# A minibinder against a nuclear transport factor 2 family protein from Pseudomonadota

Target sequence: MRTTAIVVLALAMLASGKARAEDVDKAACVPSTETSRELVRSFYTKALVDKQVRPAFEQYVAPDFVEHKPDIPGGNRDAVMDFLEGIVKDVPEARWEILRTVADNDLVFVHVRFVPATGAPAYALADLFRVDECKIVEHWDVVEPPREGQPNPNSRF

Starting binder: MTVIEVVFELLSLLPKEDGMSAEEVVEFMKENGLSKKEIKFASSLIVLGNGGVNSDELKDEVDKL

In silico complex, binder last:
């Protein structure tokens, strides 16, 4: 009876722990500078650094997401996923390196070095995200393509 | 030109040309000797770079190759 009661309580605590973990996760999703930064960094890492585009969008990006990148017709979540999956497929050596993240409440800036292949010159990416209700809801970017030489001895990174 | 040099050239041209159609972008790549694989590679990098081309139309033209 004593040992059986302990085992039952442990199983109940595990079930309660799962439900409590979900409750803690919902509470941890309260919008703030730090939670917004963590959300966007986690998304960016999963989608682009780790090249798991579709799972990352399904996990982190709202269905009514708005894309502002000028060359993406429709400016919607599916269009961006298709584009990024295309990069992963057609640029198999592509590397995204997150250099800096800066957040202010619901806005997150990500500074990125993108290299299309080993030894290729880098793109400088500036990605701005908006977060709402613990989802990414909006994105803009500015991109500086590679260039040859520069008078400034400091790199763009 | 190498594939990267073609990408650089297109990224400098597209903003100044009142937009090139996807068909014109792909023809430029073919005229510079890029293979189908290189055209797919370059096309992705042009859209990444905000070159000024409709990504769906570019994908459609590339798929015809």
């Amino acid at each position: 009876m004593r040992t059986t009661a302990i085992v039952v309580l442990a199983l109940a605590m595990l079930a309660s722990g799962k439900a409590r973990a979900e409750d803690v996760d919902k509470a941890a999703c309260v919008p703030s500078t730090e939670t917004s930064r963590e959300l966007v960094r986690s998304f960016y890492t999963k989608a682009l650094v780790d090249k798991q585009v579709r799972p990352a969008f399904e996990q982190y990006v709202a269905p009514d997401f708005v894309e502002h990148k000028p060359d993406i017709p429709g400016g919607n979540r599916d269009a961006v996923m298709d584009f990024l999956e295309g990069i992963v497929k057609d640029v198999p050596e592509a590397r995204w390196e997150i250099l800096r993240t800066v957040a202010d409440n619901d806005l997150v800036f990500v500074h990125v070095r993108f290299v299309p292949a080993t030894g290729a010159p880098a793109y400088a990416l500036a990605d701005l995200f908006r977060v709402d209700e613990c989802k990414i809801v909006e994105h803009w970017d500015v991109v500086e393509p590679p260039r040859e030489g520069q008078p400034n001895p400091n790199s763009r990174f | 030109m190498t594939v990267i040099e073609v990408v650089f050239e297109l990224l400098s041209l597209l903003p100044k040309e009142d937009g090139m159609s996807a068909e014109e972008v792909v023809e430029f790549m073919k005229e510079n000797g890029l293979s189908k694989k290189e055209i797919k590679f370059a096309s992705s990098l042009i859209v990444l770079g905000n070159g000024g081309v409709n990504s769906d139309e570019l994908k459609d033209e590339v798929d015809k190759l």

All structures and binding effects here were computed rather than measured, and could be mistaken.

## Helix 3 and the target's D90

In round 1, F41Q with S44Y greatly increased the binder's predicted affinity. Both sat in its helix 3. S44 had touched the target's I87, whereas the tyrosine spread across F83, G86, I87 and D90 and hydrogen-bonded to D90. Q41 kept the phenylalanine's contact with target V91 and added a hydrogen bond to D90's backbone. The pair became the baseline, with neither swap separately credited.

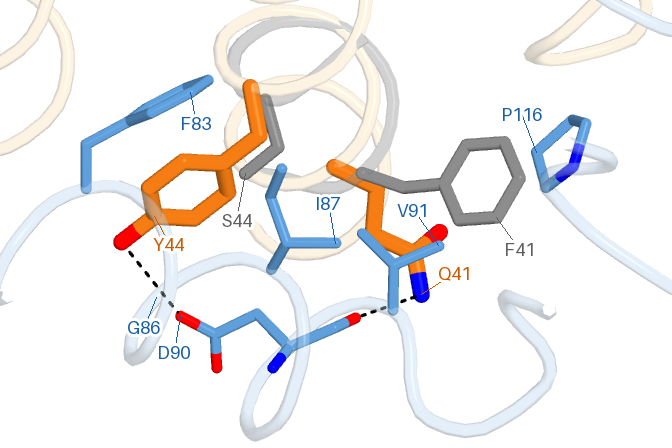
S44Y and F41Q near F83, I87, D90 and V91, with old side chains gray, new ones orange and target residues blue. These views use one predicted model apiece and draw its polar contacts as dashes; the text counts only contacts that most of the models share.

With Y44F and N50T in round 2, modelled association was strongly disfavored relative to the baseline. F44 kept the packing but lacked the hydroxyl that bonded to target D90. In the binder's loop, N50 had hydrogen-bonded to target K69 and D141, while threonine only grazed D71.

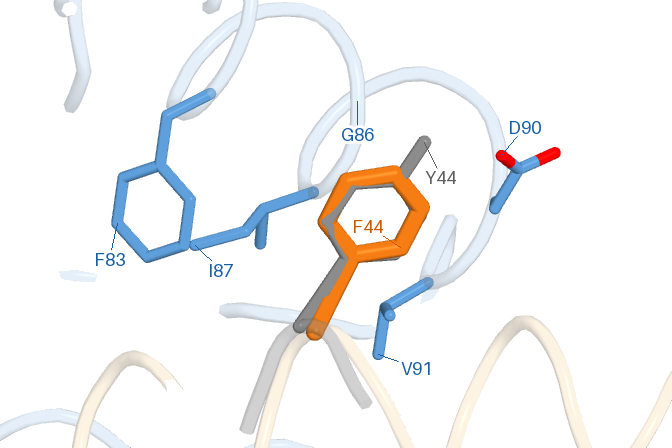
Y44F beside target F83, I87 and D90.

Round 3's swaps, Y44R and D56E, would probably compromise binding. Arginine formed a salt bridge with target D90 but left F83, and binder K40 lost its own bridge to D90, perhaps through competition. In helix 4, E56 rested on target P73 as the aspartate had.

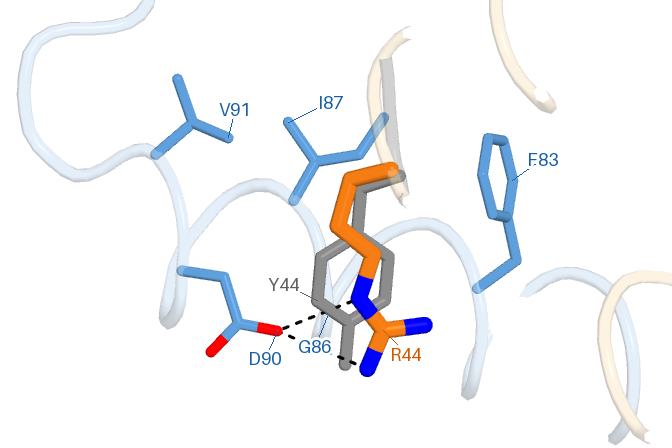
Y44R beside target F83, I87 and D90.

In round 4, Q41Y with G49T sharply decreased predicted affinity. Y41 lay against target V91 and P116 but gave up the bond to D90's backbone. T49 met target Y123, which glycine had only skimmed, while binder I4 and L11 lost packing. The extra bulk may have displaced their helix.

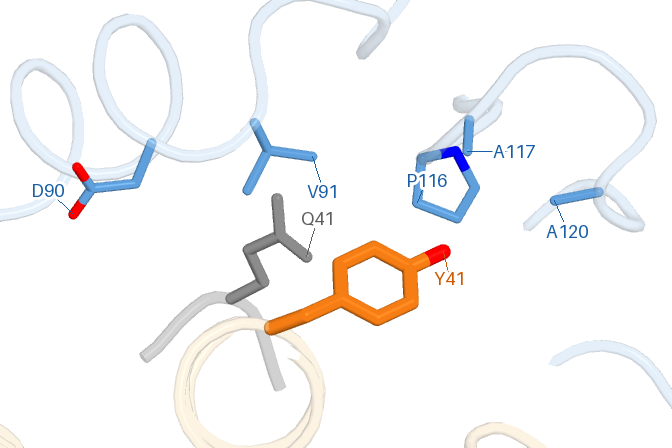
Q41Y near target D90, V91 and P116.

## The loop and helices around the target's D71

For round 5's N50G and G52T, computed association was far less favorable than the baseline's. G50 had no amide to engage target K69 and D141, and backbone hydrogen bonds from binder positions 52, 53 and 55 to target D71 disappeared. Branched threonine may have resisted a loop shape that glycine allowed.

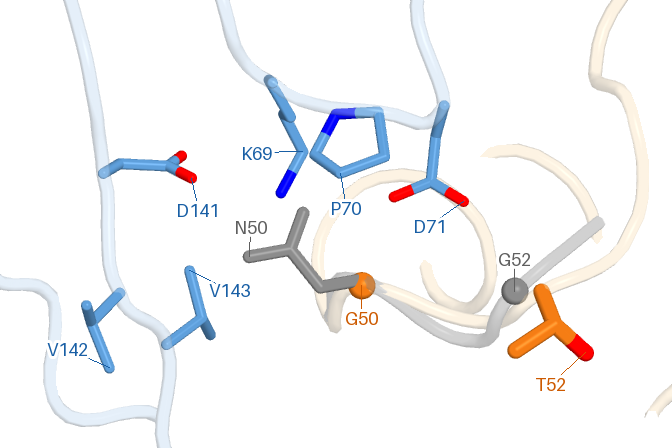
N50G and G52T near target K69, D71 and D141.

Making K40F and G52Y, in round 6, would probably weaken binding severely. Y52 retained the backbone bond to target D71 and added packing on P70. Phenylalanine, however, found no stable partner where lysine had paired with target D90, so the lost charge was one plausible cause.

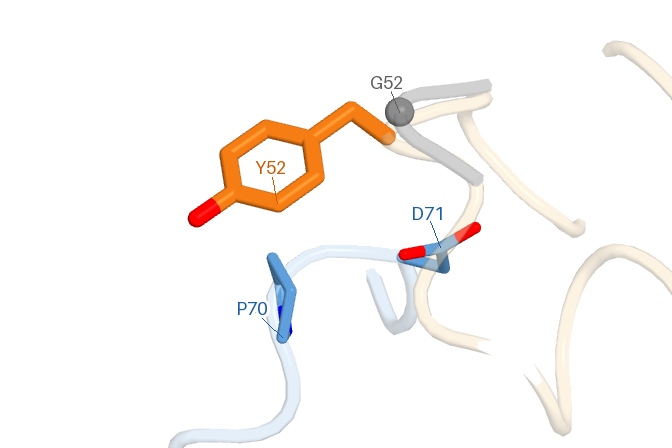
G52Y beside target P70 and D71.

Round 7 combined L45I and V47P, which greatly reduced predicted affinity. L45 had nestled against target F114 and P116, and V47 had touched F83 and bonded through its backbone to K69. The variant could not be placed reliably, leaving its contacts unknown. Proline may have disrupted helix 3.

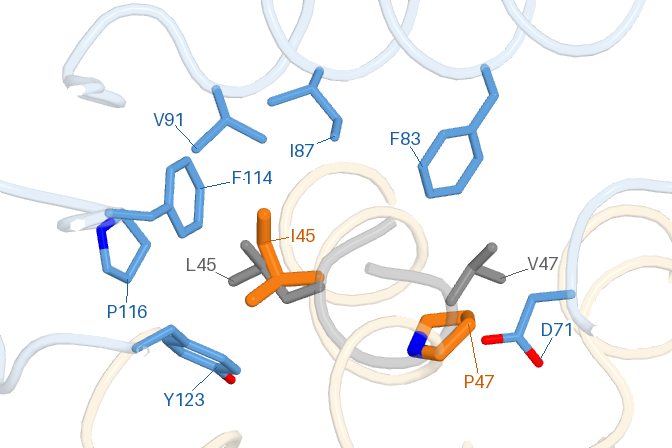
L45I and V47P near target F83, F114 and P116.

With Y44F and D56Q in round 8, modelled association was disfavored. F44 again kept the packing without the hydrogen bond to target D90, and Q56 drifted from target P73. The milder setback suggested that N50T had contributed to round 2's larger one.

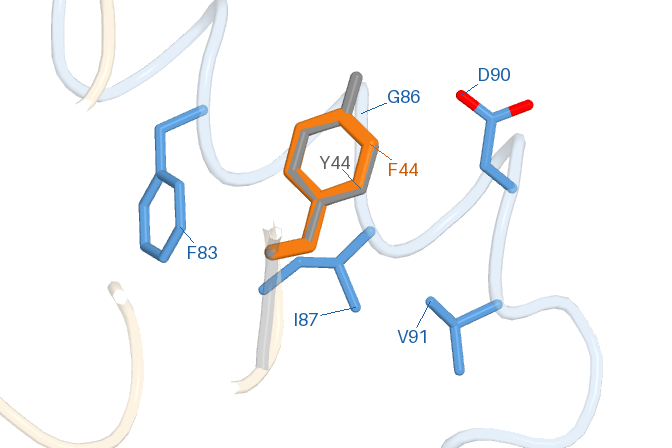
Y44F against target F83, G86, I87 and D90.

Round 9's L11A and S55T would likely impair binding. T55 preserved serine's hydrogen bonds to target D71. In helix 1, alanine gave up most of leucine's hydrophobic contact with target Y123 and P145, which seemed the likelier cost.

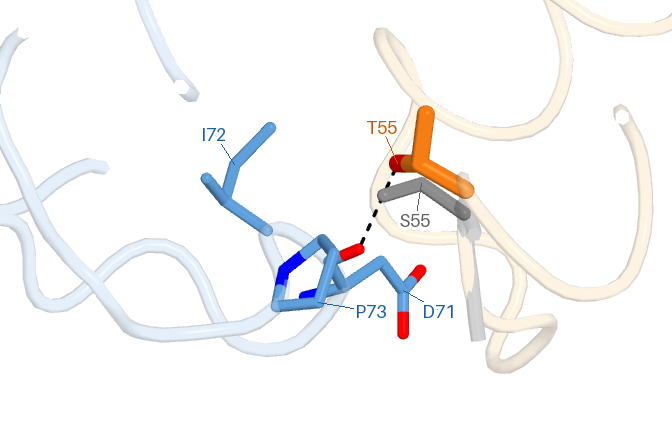
S55T beside target D71, I72 and P73.

In round 10, K40H with V53K cut predicted affinity sharply. K40 had formed the salt bridge to target D90, and V53's backbone had bonded to D71. Mostly uncharged histidine would replace lysine poorly, but no trustworthy binding arrangement emerged to show which swap mattered.

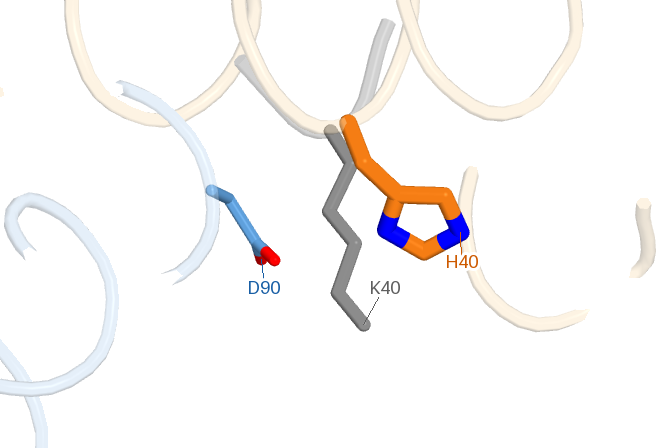
K40H near target D90.

## Helix 4 and neighboring contacts

For G52N with S55V, in round 11, computed association fell below the baseline's. Both residues kept their backbone bonds to target D71. Valine gained contact with target P73 but lacked the hydroxyl through which serine had also held D71's backbone, a possible reason for the decline.

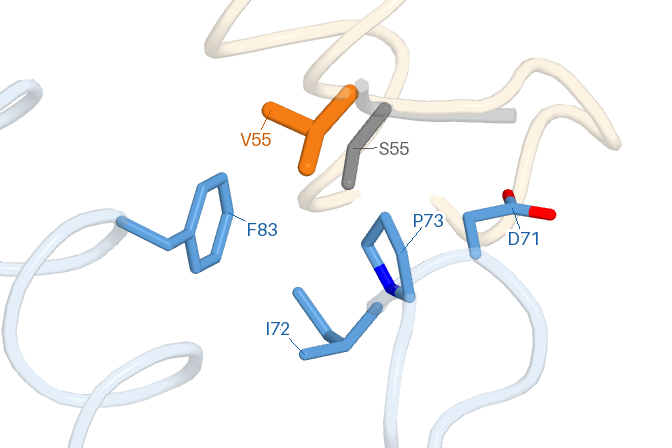
S55V beside target D71, I72 and P73.

Round 12's F8L and S55Y would probably improve binding. Tyrosine also gave up serine's side-chain bond, but kept the backbone pairing with target D71, packed against I72 and F83, and hydrogen-bonded to D82. Binder K59 gained a salt bridge to D82 too. In helix 1, the smaller L8 kept target P146 while releasing R147 and E148. Both swaps entered the baseline, with the new contacts around helix 4 a plausible source of the gain.

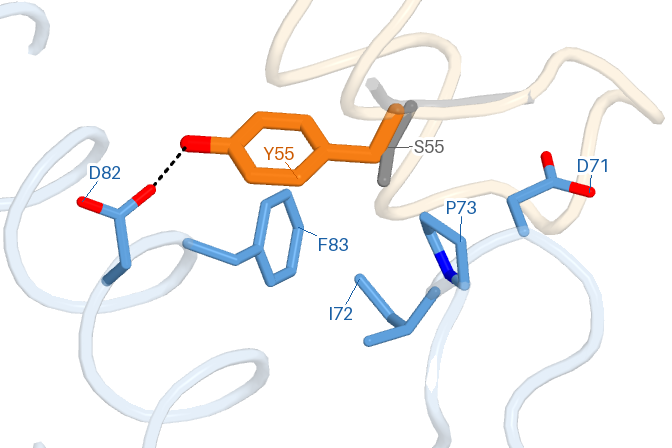
S55Y near target D71, I72, D82 and F83.

In round 13, L14I with G49S increased predicted affinity. Neither residue at 14 held a lasting target contact, and S49, like glycine, only brushed target Y123, V143 and P145, now with K69 as well. Binder V53 gained packing on target D71 while several other contacts lapsed, so the interface did not explain the result. Both swaps were carried forward.

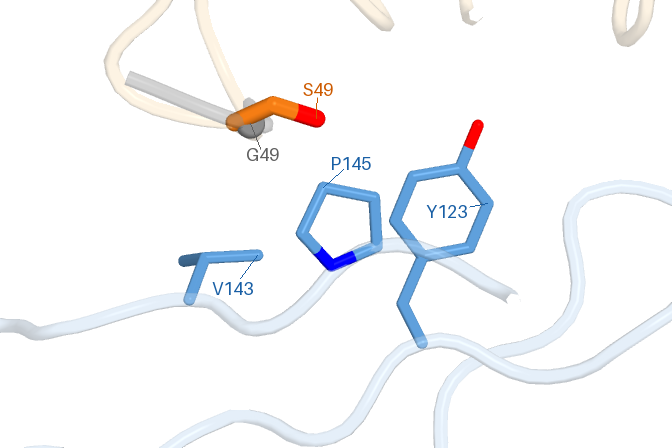
G49S near target Y123, V143 and P145.

With G51A and D56N in round 14, modelled association was on par with the baseline. A51 maintained the backbone bond to target D71, and N56 still lay on P73. The binder apparently tolerated a methyl group at 51 and loss of charge at 56, but neither swap was kept.

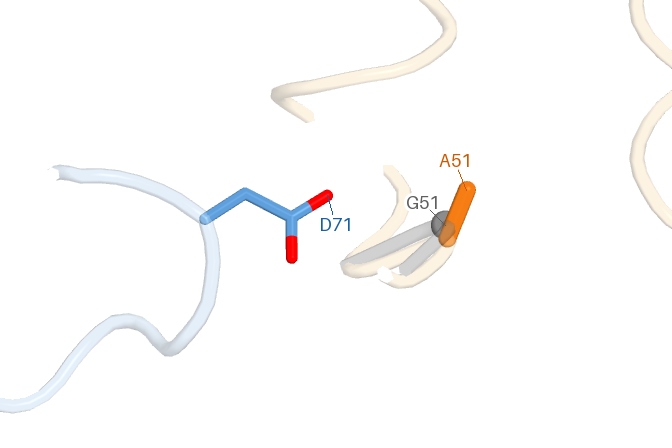
G51A beside target D71.

## Helix 3 and both sides of the interface

Round 15's Q41M and N54S would probably leave binding essentially untouched. Methionine traded the hydrogen bond to target D90's backbone for packing on P116, while staying on V91. Loop position 54 remained peripheral with either side chain. The baseline stood.

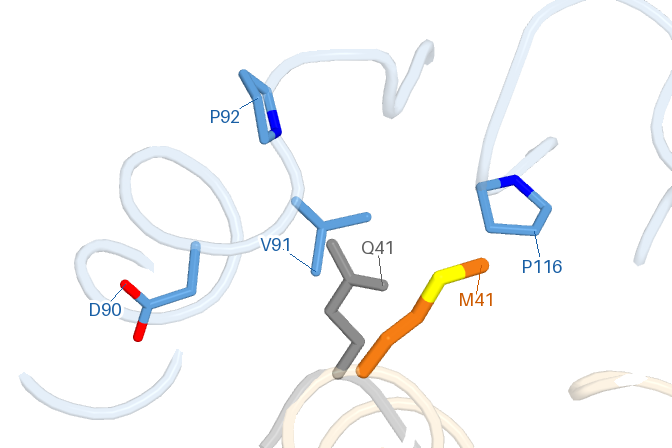
Q41M near target D90, V91 and P116.

In round 16, Q41M with Y44D did not appreciably alter predicted affinity, and was not adopted. M41 touched target V91. D44 kept contact with target I87 and D90 but lost the ring's broader coverage and put a negative charge beside D90. The contacts did not explain this tolerance, which showed that tyrosine was dispensable in this setting.

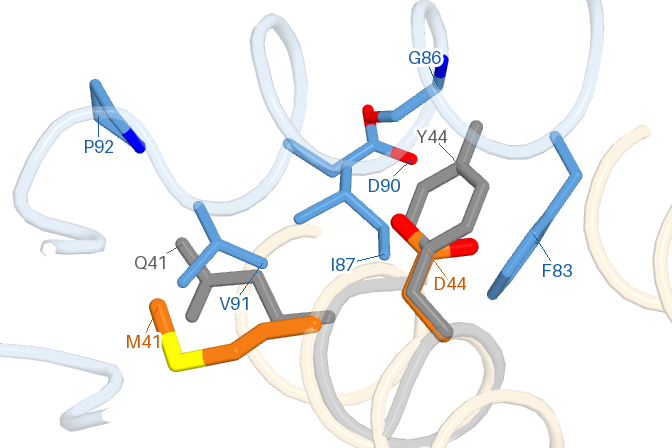
Y44D and Q41M near target I87, D90 and V91.

For round 17's L48H and S49D, computed association was heavily disfavored. L48 had packed on target F114 and bonded through its backbone to K69, whereas histidine shifted to D71, V143 and P145. D49 bonded to the backbone of target V142 and V143 but sat near the like-charged D141. Binder V47 and N50 also lost their bonds to K69. Lost hydrophobic packing and charge repulsion could both have contributed.

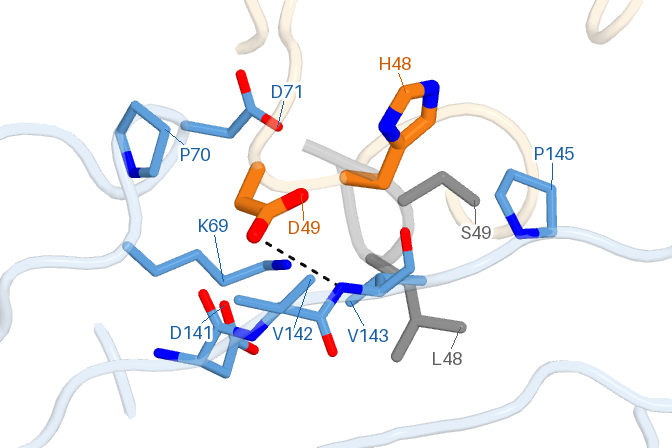
L48H and S49D near target K69, D141, V143 and P145.

Making Y44H and Y55N, in round 18, would likely leave binding about the same. H44 left target F83 but still hydrogen-bonded to D90 and added a bond to G86's backbone. N55 held target D71 and I72 while losing F83 and D82. These smaller polar residues apparently sufficed, though the baseline was retained.

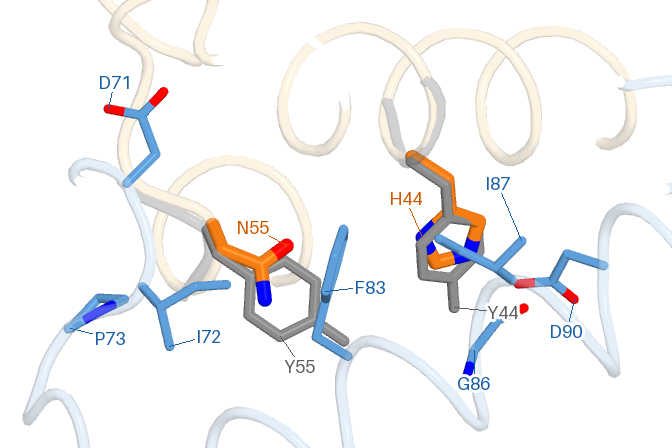
Y44H and Y55N near target D71, I72, G86 and D90.

## What the predictions favor

The best design was the baseline from round 13, carrying F8L, L14I, F41Q, S44Y, G49S and S55Y. It was predicted to bind far better than the start, with a confidently modelled interface.

Final binder: MTVIEVVLELLSLIPKEDGMSAEEVVEFMKENGLSKKEIKQASYLIVLSNGGVNYDELKDEVDKL

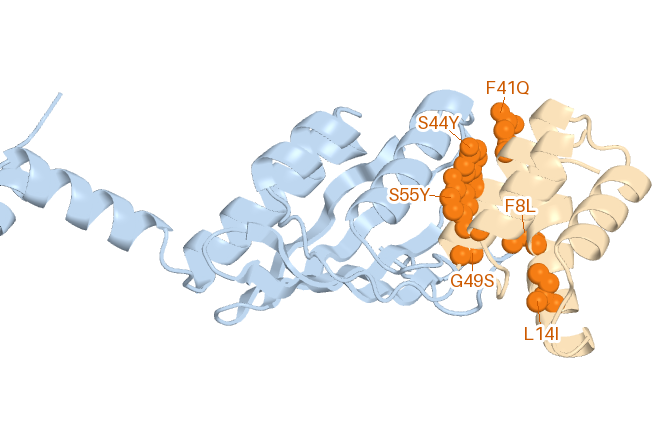
The final complex, target pale blue and binder pale orange, with side chains changed from the start as orange spheres.

The predictions favored a binder that combined hydrophobic packing in helix 3 with a hydrogen-bonding loop, although paired swaps left individual contributions uncertain. Leucines at binder positions 45 and 48 covered target F114, V47 met F83, and I4 and L11 rested on target prolines. N50's amide engaged target K69 and D141, while the backbone of binder residues 51 to 53 and 55 held D71.

Around target D90, the preferred binder had lysine at 40, glutamine or methionine at 41, and tyrosine at 44, where histidine and aspartate were also tolerated. Tyrosine at 55 reached target I72, F83 and D82, with asparagine a possible alternative. Small residues suited binder positions 49, 51 and 52.

The changes to avoid, each seen only alongside another swap, were replacing K40, N50 or G52, shrinking L11, and introducing tyrosine at 41, phenylalanine or arginine at 44, proline at 47, histidine at 48, or threonine or aspartate at 49.